# A nanobody against an SGNH hydrolase-type esterase

The target is an SGNH hydrolase-type esterase domain-containing protein from Actinomycetes.

Target sequence: MSDLVAPHAMPDLRVCFFGDSFVAGLGDSTGLGWVGRVSVAARAAGHRLTSYNLGVRRETSVQVVGRIPVEAPPRLLDAEDARLVLSFGVNDTTEVDGRARVSLDETVRAVRFAAGCMPVDRL

Starting nanobody, numbered sequentially along the chain: EVQLVESGGGLVQAGGSLRLSCVASGIDISGRIIAWYRQPPGNERDWVATISESGTGYADSVKGRFTVSRDNAKNTLYLQMNSLEPEDTATYYCWDYFSDIWGQGTLVTVSS

The two are predicted to dock like this:
Amino acid sequence: MSDLVAPHAMPDLRVCFFGDSFVAGLGDSTGLGWVGRVSVAARAAGHRLTSYNLGVRRETSVQVVGRIPVEAPPRLLDAEDARLVLSFGVNDTTEVDGRARVSLDETVRAVRFAAGCMPVDRL
Amino acid sequence: EVQLVESGGGLVQAGGSLRLSCVASGIDISGRIIAWYRQPPGNERDWVATISESGTGYADSVKGRFTVSRDNAKNTLYLQMNSLEPEDTATYYCWDYFSDIWGQGTLVTVSS
Repeated sequence: MSDLVAPHAMPDLRVCFFGDSFVAGLGDSTGLGWVGRVSVAARAAGHRLTSYNLGVRRETSVQVVGRIPVEAPPRLLDAEDARLVLSFGVNDTTEVDGRARVSLDETVRAVRFAAGCMPVDRL
Repeated sequence: EVQLVESGGGLVQAGGSLRLSCVASGIDISGRIIAWYRQPPGNERDWVATISESGTGYADSVKGRFTVSRDNAKNTLYLQMNSLEPEDTATYYCWDYFSDIWGQGTLVTVSS
């Protein structure tokens, strides 16, 4: 039990949350948004979490992805554990019956590109 | 058909400079996410730099020494490489995010 609970100190965890209005917290009456709620819960659970909310209202998946190489590296410098969260697709349009869609191929490409921008020596 | 053609590679001494070009056809590079990657001999392809509408981003190993830019009128992406080191020796590729098309690569060799 003790070895599984606390064999070492919690790492300095930094997470960049990239997305659109939903990540930015639009429409959340508390002002926290889901990123804020996750952050509060993680810290209550004892994690050393730094959250960077990088949501921008009305952005498409391409616009969100385009910010990753610009905004992620300086925020994740010197982190013991650095992660990206990508949430997008609502504003992408290939309109079919008036509804937007994001293909699996586009999603895989976004994830592959984002992973390649992660600092190699930060883990 | 989308094509990306890199050029400007060659042999250069450590401390020197080179400018790589990536000429695009079949797409308009204005506002697109376009990146430079490099593959050192016997190694995997590594991200170097990206340009997008939001700005530019660089791998830590090249930041301050390399500059990515584009000339929309010539439909060309550039990589200005300064203060070159032997560790920069690699084949350099350009890549367009949206089309997922790679160029054929241009070899850069940095001698000590």

Every structure here is a model, and every statement about binding is a prediction drawn from the modeled interface, not a measurement.

## The CDR loops and the target's helices

Trial 1 makes four swaps in the starting nanobody, our baseline: I33T + G55D + Y58Q + D100E. I33 sits against target V62, V65, G66 and F113, while G55 and Y58 graze target V70 and P69, respectively. D100 forms a salt bridge with target R109.

The variant is predicted to bind much more weakly, with no reliable bound pose. Polar threonine may suit I33's greasy patch poorly, but any of the swaps could be responsible.

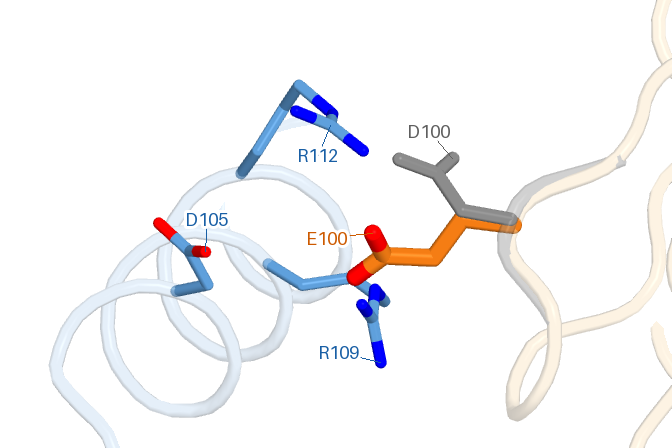
D100E overlaid on the baseline pose near target D105, R109 and R112, with the old side chain gray, the new one orange and target residues blue. Throughout, dashed lines are the polar contacts of just the one model drawn; the description keeps to bonds found in a majority of the models.

Trial 2 is Y97R, in CDR3. The tyrosine lies against target V65, R109, A110 and F113, and its backbone hydrogen-bonds to R109. The predicted effect is strongly negative, and the model cannot place the nanobody with confidence. Arginine probably fares badly because it brings positive charge to a largely nonpolar site beside a target arginine.

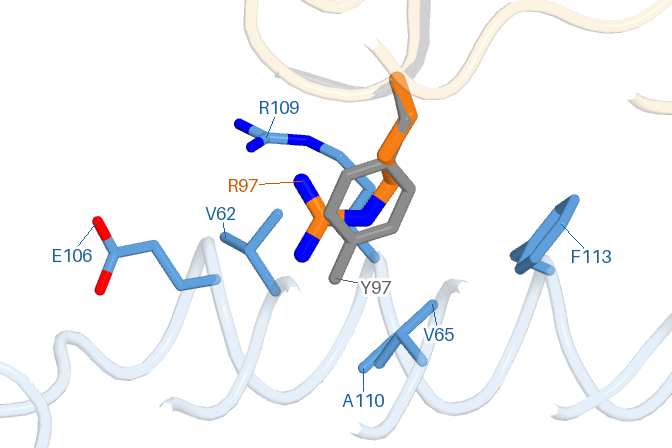
Y97R overlaid on the baseline pose, with target V65, R109, A110 and F113.

Trial 3 combines S52T + S54T + Y58R + D100S. S52 rests on target G66 and hydrogen-bonds to its backbone, S54 touches target R67, Y58 brushes target P69, and D100 pairs with target R109.

Predicted binding is far weaker, and no clear pose emerges. Threonine's extra methyl group might crowd position 52, and serine at 100 cannot form a salt bridge, though neither change is tested alone.

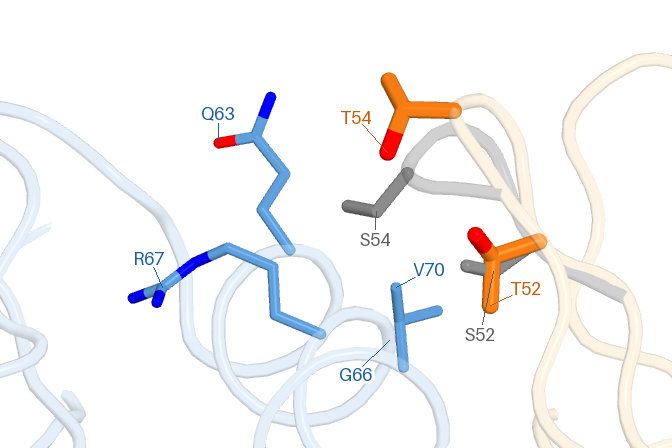
S52T and S54T overlaid on the baseline pose, near target Q63, G66, R67 and V70.

Trial 4, Y97M, replaces the ring lying against target V65, R109, A110 and F113 with a flexible, nonpolar chain. This design is predicted to bind much more weakly and has no dependable pose. With the rest of this baseline unchanged, methionine may not make up for the ring's broad surface.

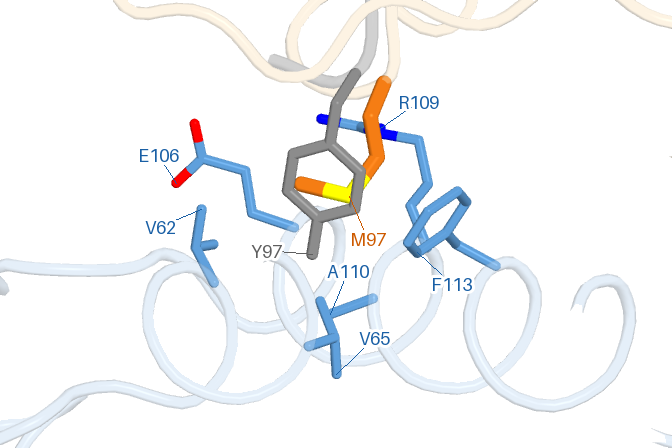
Y97M with target V65, R109, A110 and F113.

Trial 5 tries S52T + S54R + Y97F + F98L. S52 and S54 meet target G66 and R67, and Y97 occupies the site by target F113. F98 touches target V62 and makes a backbone hydrogen bond to target R109.

The predicted effect is large and negative, leaving the pose uncertain. The CDR3 swaps keep their nonpolar character, so crowding at 52 or repulsion between the new R54 and target R67 are plausible causes, though unproven.

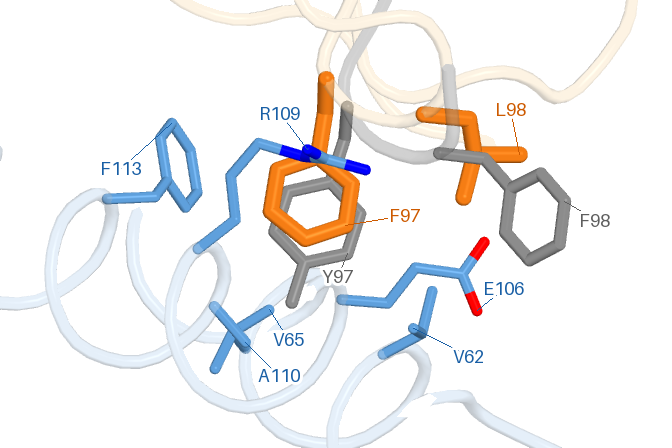
Y97F and F98L near target V62, V65, R109 and F113.

In trial 6 the swaps are E53K + G57P + Y58K + D100E. The three CDR2 residues make only glancing contact: E53 with target Q63, G57 with target P69 and V70, and Y58 with P69. D100 holds the salt bridge to target R109.

The nanobody is predicted to bind far more weakly, and no convincing complex forms. Proline could distort the backbone, and the swaps add considerable positive charge, but these effects cannot be separated.

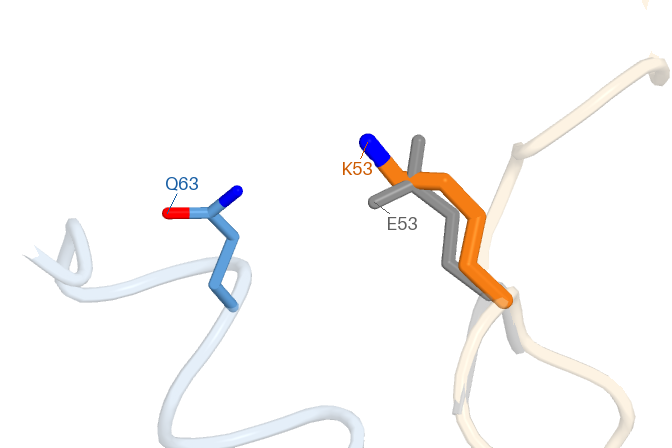
E53K overlaid on the baseline pose, beside target Q63.

## CDR3 around target R109 and F113

Trial 7, Y97D, puts an acid where the tyrosine meets target V65, R109, A110 and F113. The predicted effect is sharply negative, with no trustworthy pose. Although R109 offers an opposite charge, aspartate is probably too short and polar to cover the nonpolar surface around it. Charge of either sign has now fared poorly here.

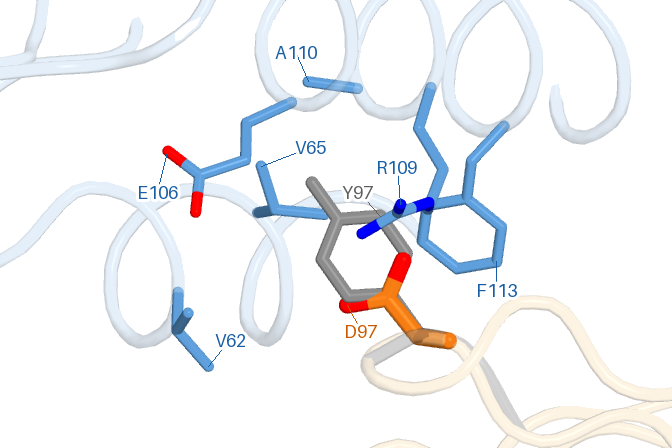
Y97D overlaid on the baseline pose, with target V65, R109, A110 and F113.

Trial 8 brings together S52V + G57S + W95E + Y97R. S52 hydrogen-bonds to target G66, G57 skims target P69 and V70, and both W95 and Y97 press against target R109 and F113.

Much weaker binding is predicted, and the pose is unresolved. Y97R was already damaging alone. Losing the hydroxyl at 52 and trading a second aromatic ring for a charge may add to the harm.

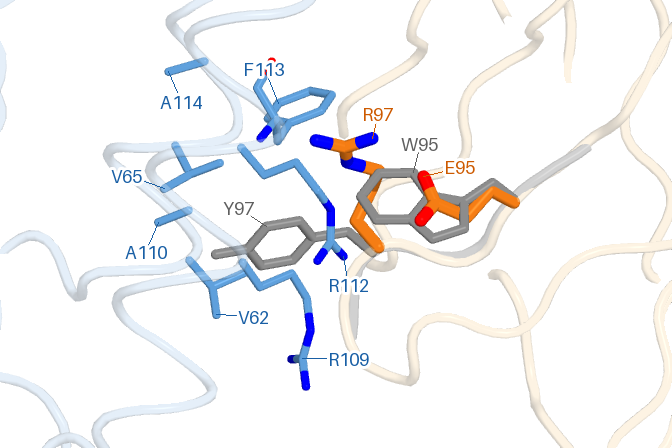
Y97R and W95E overlaid on the baseline pose, near target R109, A110, R112 and F113.

Trial 9 is S54A + G57A + Y97M + F98L. In CDR2, S54 touches target R67 and G57 grazes target P69 and V70. In CDR3, Y97 covers target V65, R109, A110 and F113, and F98 leans on target V62.

This variant is predicted to bind more tightly, and all four swaps enter the baseline. A54 reaches target V70 as well as R67, and A57 settles against target P69. M97 keeps target R109, A110 and F113, but gives up V65 and the backbone hydrogen bond. L98 keeps target V62 and its own backbone bond to R109, and adds target E106. Elsewhere, the nanobody's S99 gains a backbone hydrogen bond to R109, its W47 draws away from target P69 and C117, and its T50 loosens against P69.

The small alanines and slimmer CDR3 side chains may let the nanobody seat itself a little differently. No single swap can take the credit, and since Y97M alone was strongly unfavorable, its effect evidently depends on the swaps that accompany it.

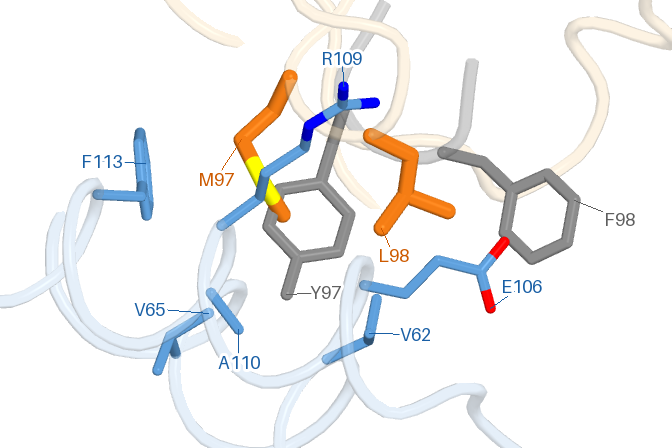
Y97M and F98L with target V62, E106, R109, A110 and F113.

Trial 10 makes one swap in the new baseline, S99E, at a residue whose backbone hydrogen-bonds to target R109. The predicted effect is negative. E99 keeps that bond but gains no salt bridge, so a nearby arginine is no guarantee that an acid will help. The contacts do not explain the decline.

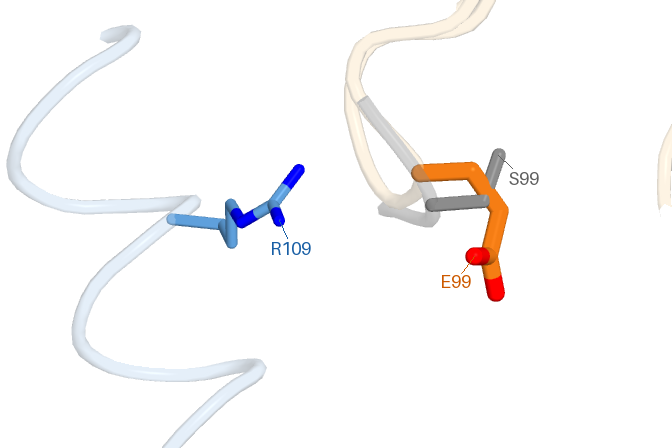
S99E beside target R109.

## CDR1, CDR2 and the surface around target G66

Trial 11 combines I33L + G55H + A57V + S99E. I33 nestles among target V62, V65, G66 and F113, G55 grazes target V70, A57 rests on target P69, and S99 bonds to target R109.

The design is predicted to bind much more weakly, with no secure pose. S99E alone cost less, which suggests that the other swaps contribute, perhaps through added bulk at 55 and 57 or altered branching at 33.

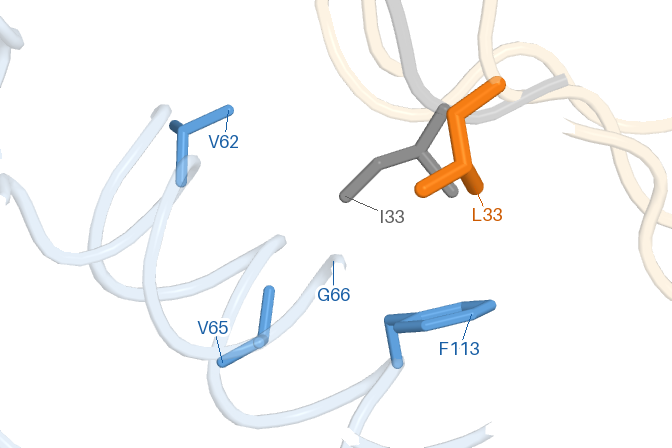
I33L among target V62, V65, G66 and F113.

Trial 12 is S52N, changing the serine that lies on target G66 and hydrogen-bonds to its backbone. The predicted effect is strongly negative, and the model finds no confident placement. Target G66 has no side chain, so a small residue can approach its backbone closely. Asparagine can also form hydrogen bonds but is probably too large, a reading consistent with the earlier variants carrying threonine or valine here.

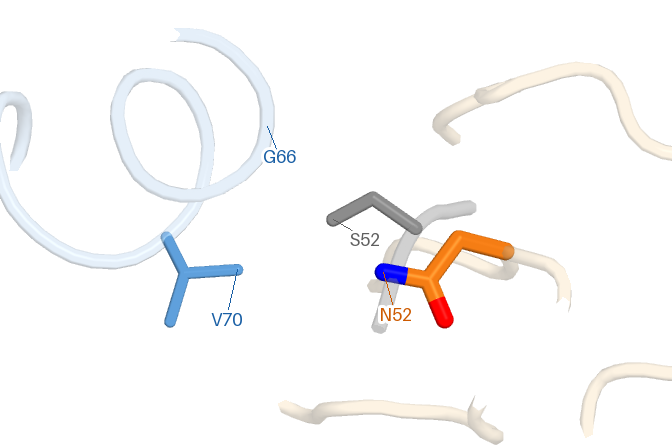
S52N near target G66 and V70.

Trial 13 tests T50D + E53S + Y58G + S99Y. T50 lightly touches target P69 and F113, E53 brushes target Q63, Y58 now has no stable contact, and S99 bonds to target R109.

Predicted binding is far weaker, with no well-defined complex. A charge beside P69 and F113 could be costly, as could a floppier CDR2, but the cause is not isolated.

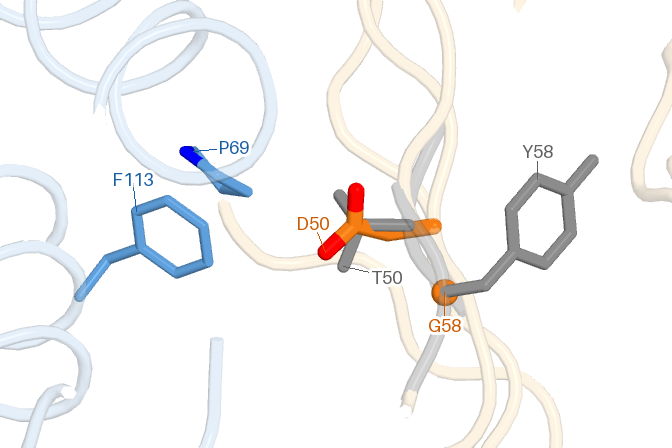
T50D and Y58G overlaid on the baseline pose, near target P69 and F113.

Trial 14 is T50S + S52T + G55V + L98F. T50 skims target P69 and F113, S52 bonds to target G66, and G55 grazes target V70. L98 touches target V62 and E106, with its backbone bonded to R109.

This one is predicted to bind much more weakly and lacks a credible pose. Branched side chains at 52 and 55 may crowd CDR2. Restoring phenylalanine at 98 might also disfavor the neighboring M97, though this trial cannot establish that.

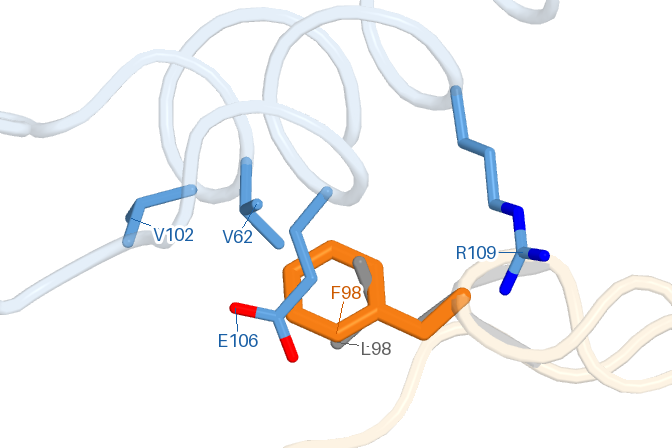
L98F overlaid on the baseline pose, with target V62, V102, E106 and R109.

## Loop residues at and behind the contact surface

Trial 15 makes T50P + Y58H + L98K + D100S. T50 sits at the edge of target P69 and F113, and Y58 has no lasting contact. L98 lies against target V62 and E106, while D100 touches target R109, now without a salt bridge.

The predicted effect is heavily negative, and the pose is again unreliable. Proline may disturb the strand leading into CDR2, and lysine may suit V62 poorly even with acidic E106 nearby.

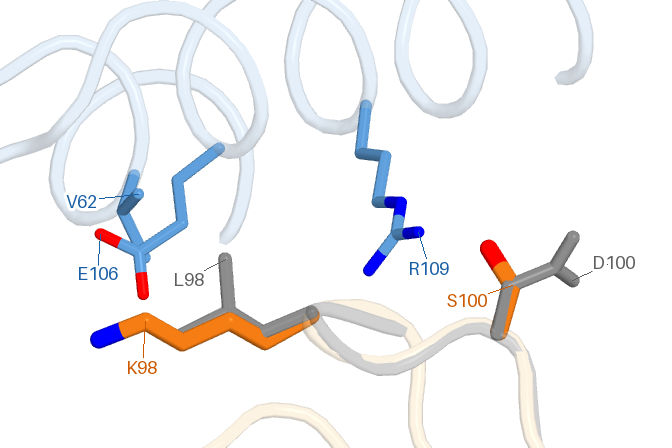
L98K and D100S overlaid on the baseline pose, near target V62, E106 and R109.

Trial 16, I34M, changes a CDR1 residue that makes no steady contact with the target. The nanobody is predicted to bind more tightly, and the swap joins the baseline. M34 makes no steady contact either, so the interface offers no direct explanation. This position usually points into a nanobody's core, where methionine might adjust the support for neighboring I33.

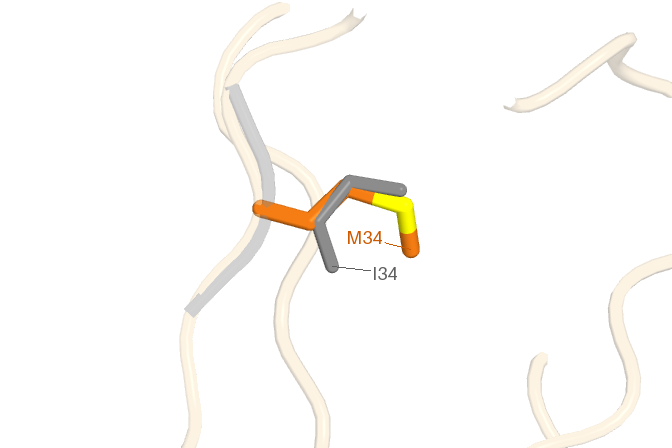
I34M, with no target residue close enough to be drawn.

Trial 17 is G55N, at the CDR2 glycine that just reaches target V70. Much weaker binding is predicted, with no settled pose. So light a contact hardly explains so large an effect. The loop may need glycine's flexibility or small size, which would also fit the variants carrying aspartate, histidine or valine here.

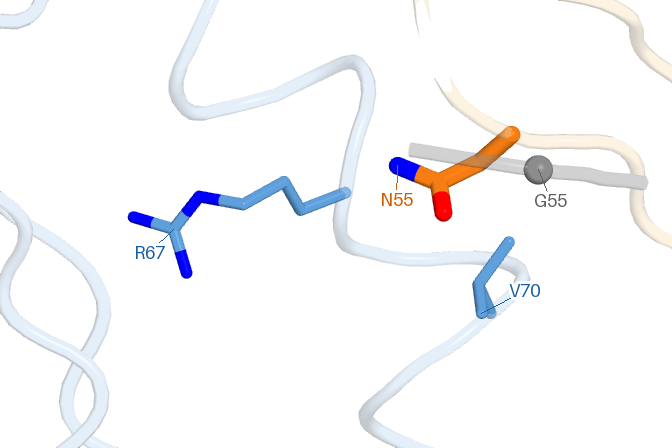
G55N near target R67 and V70.

## What the target wants from a binder

The best design comes from trial 16 and carries I34M + S54A + G57A + Y97M + F98L. It has a confidently modeled interface and is predicted to bind much more tightly than the starting nanobody.

Its sequence: EVQLVESGGGLVQAGGSLRLSCVASGIDISGRIMAWYRQPPGNERDWVATISEAGTAYADSVKGRFTVSRDNAKNTLYLQMNSLEPEDTATYYCWDMLSDIWGQGTLVTVSS

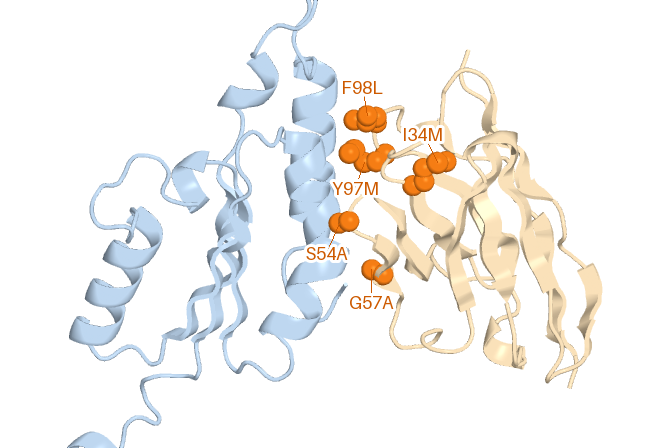
The final complex, with the target pale blue, the nanobody pale orange and side chains that differ from the start shown as orange spheres.

The predictions favor nonpolar side chains over the target's helical surface at V62, V65, A110 and F113. The nanobody supplies I33, W95, M97 and L98, with methionine at 97 favored only in combination with other swaps. Target R109 is held by backbone hydrogen bonds from L98 and S99 and by contact with M97 and D100, without a salt bridge.

Along target G66, R67, P69 and V70, the predictions favor small CDR2 residues: serine at 52 to reach the G66 backbone, glycine at 55, and alanines at 54 and 57, though those two were only tested as part of a group. Behind the interface, methionine is preferred to isoleucine at 34.

The clearest things to avoid, by these predictions, are a charge at 97, glutamate at 99, and larger side chains at 52 or 55.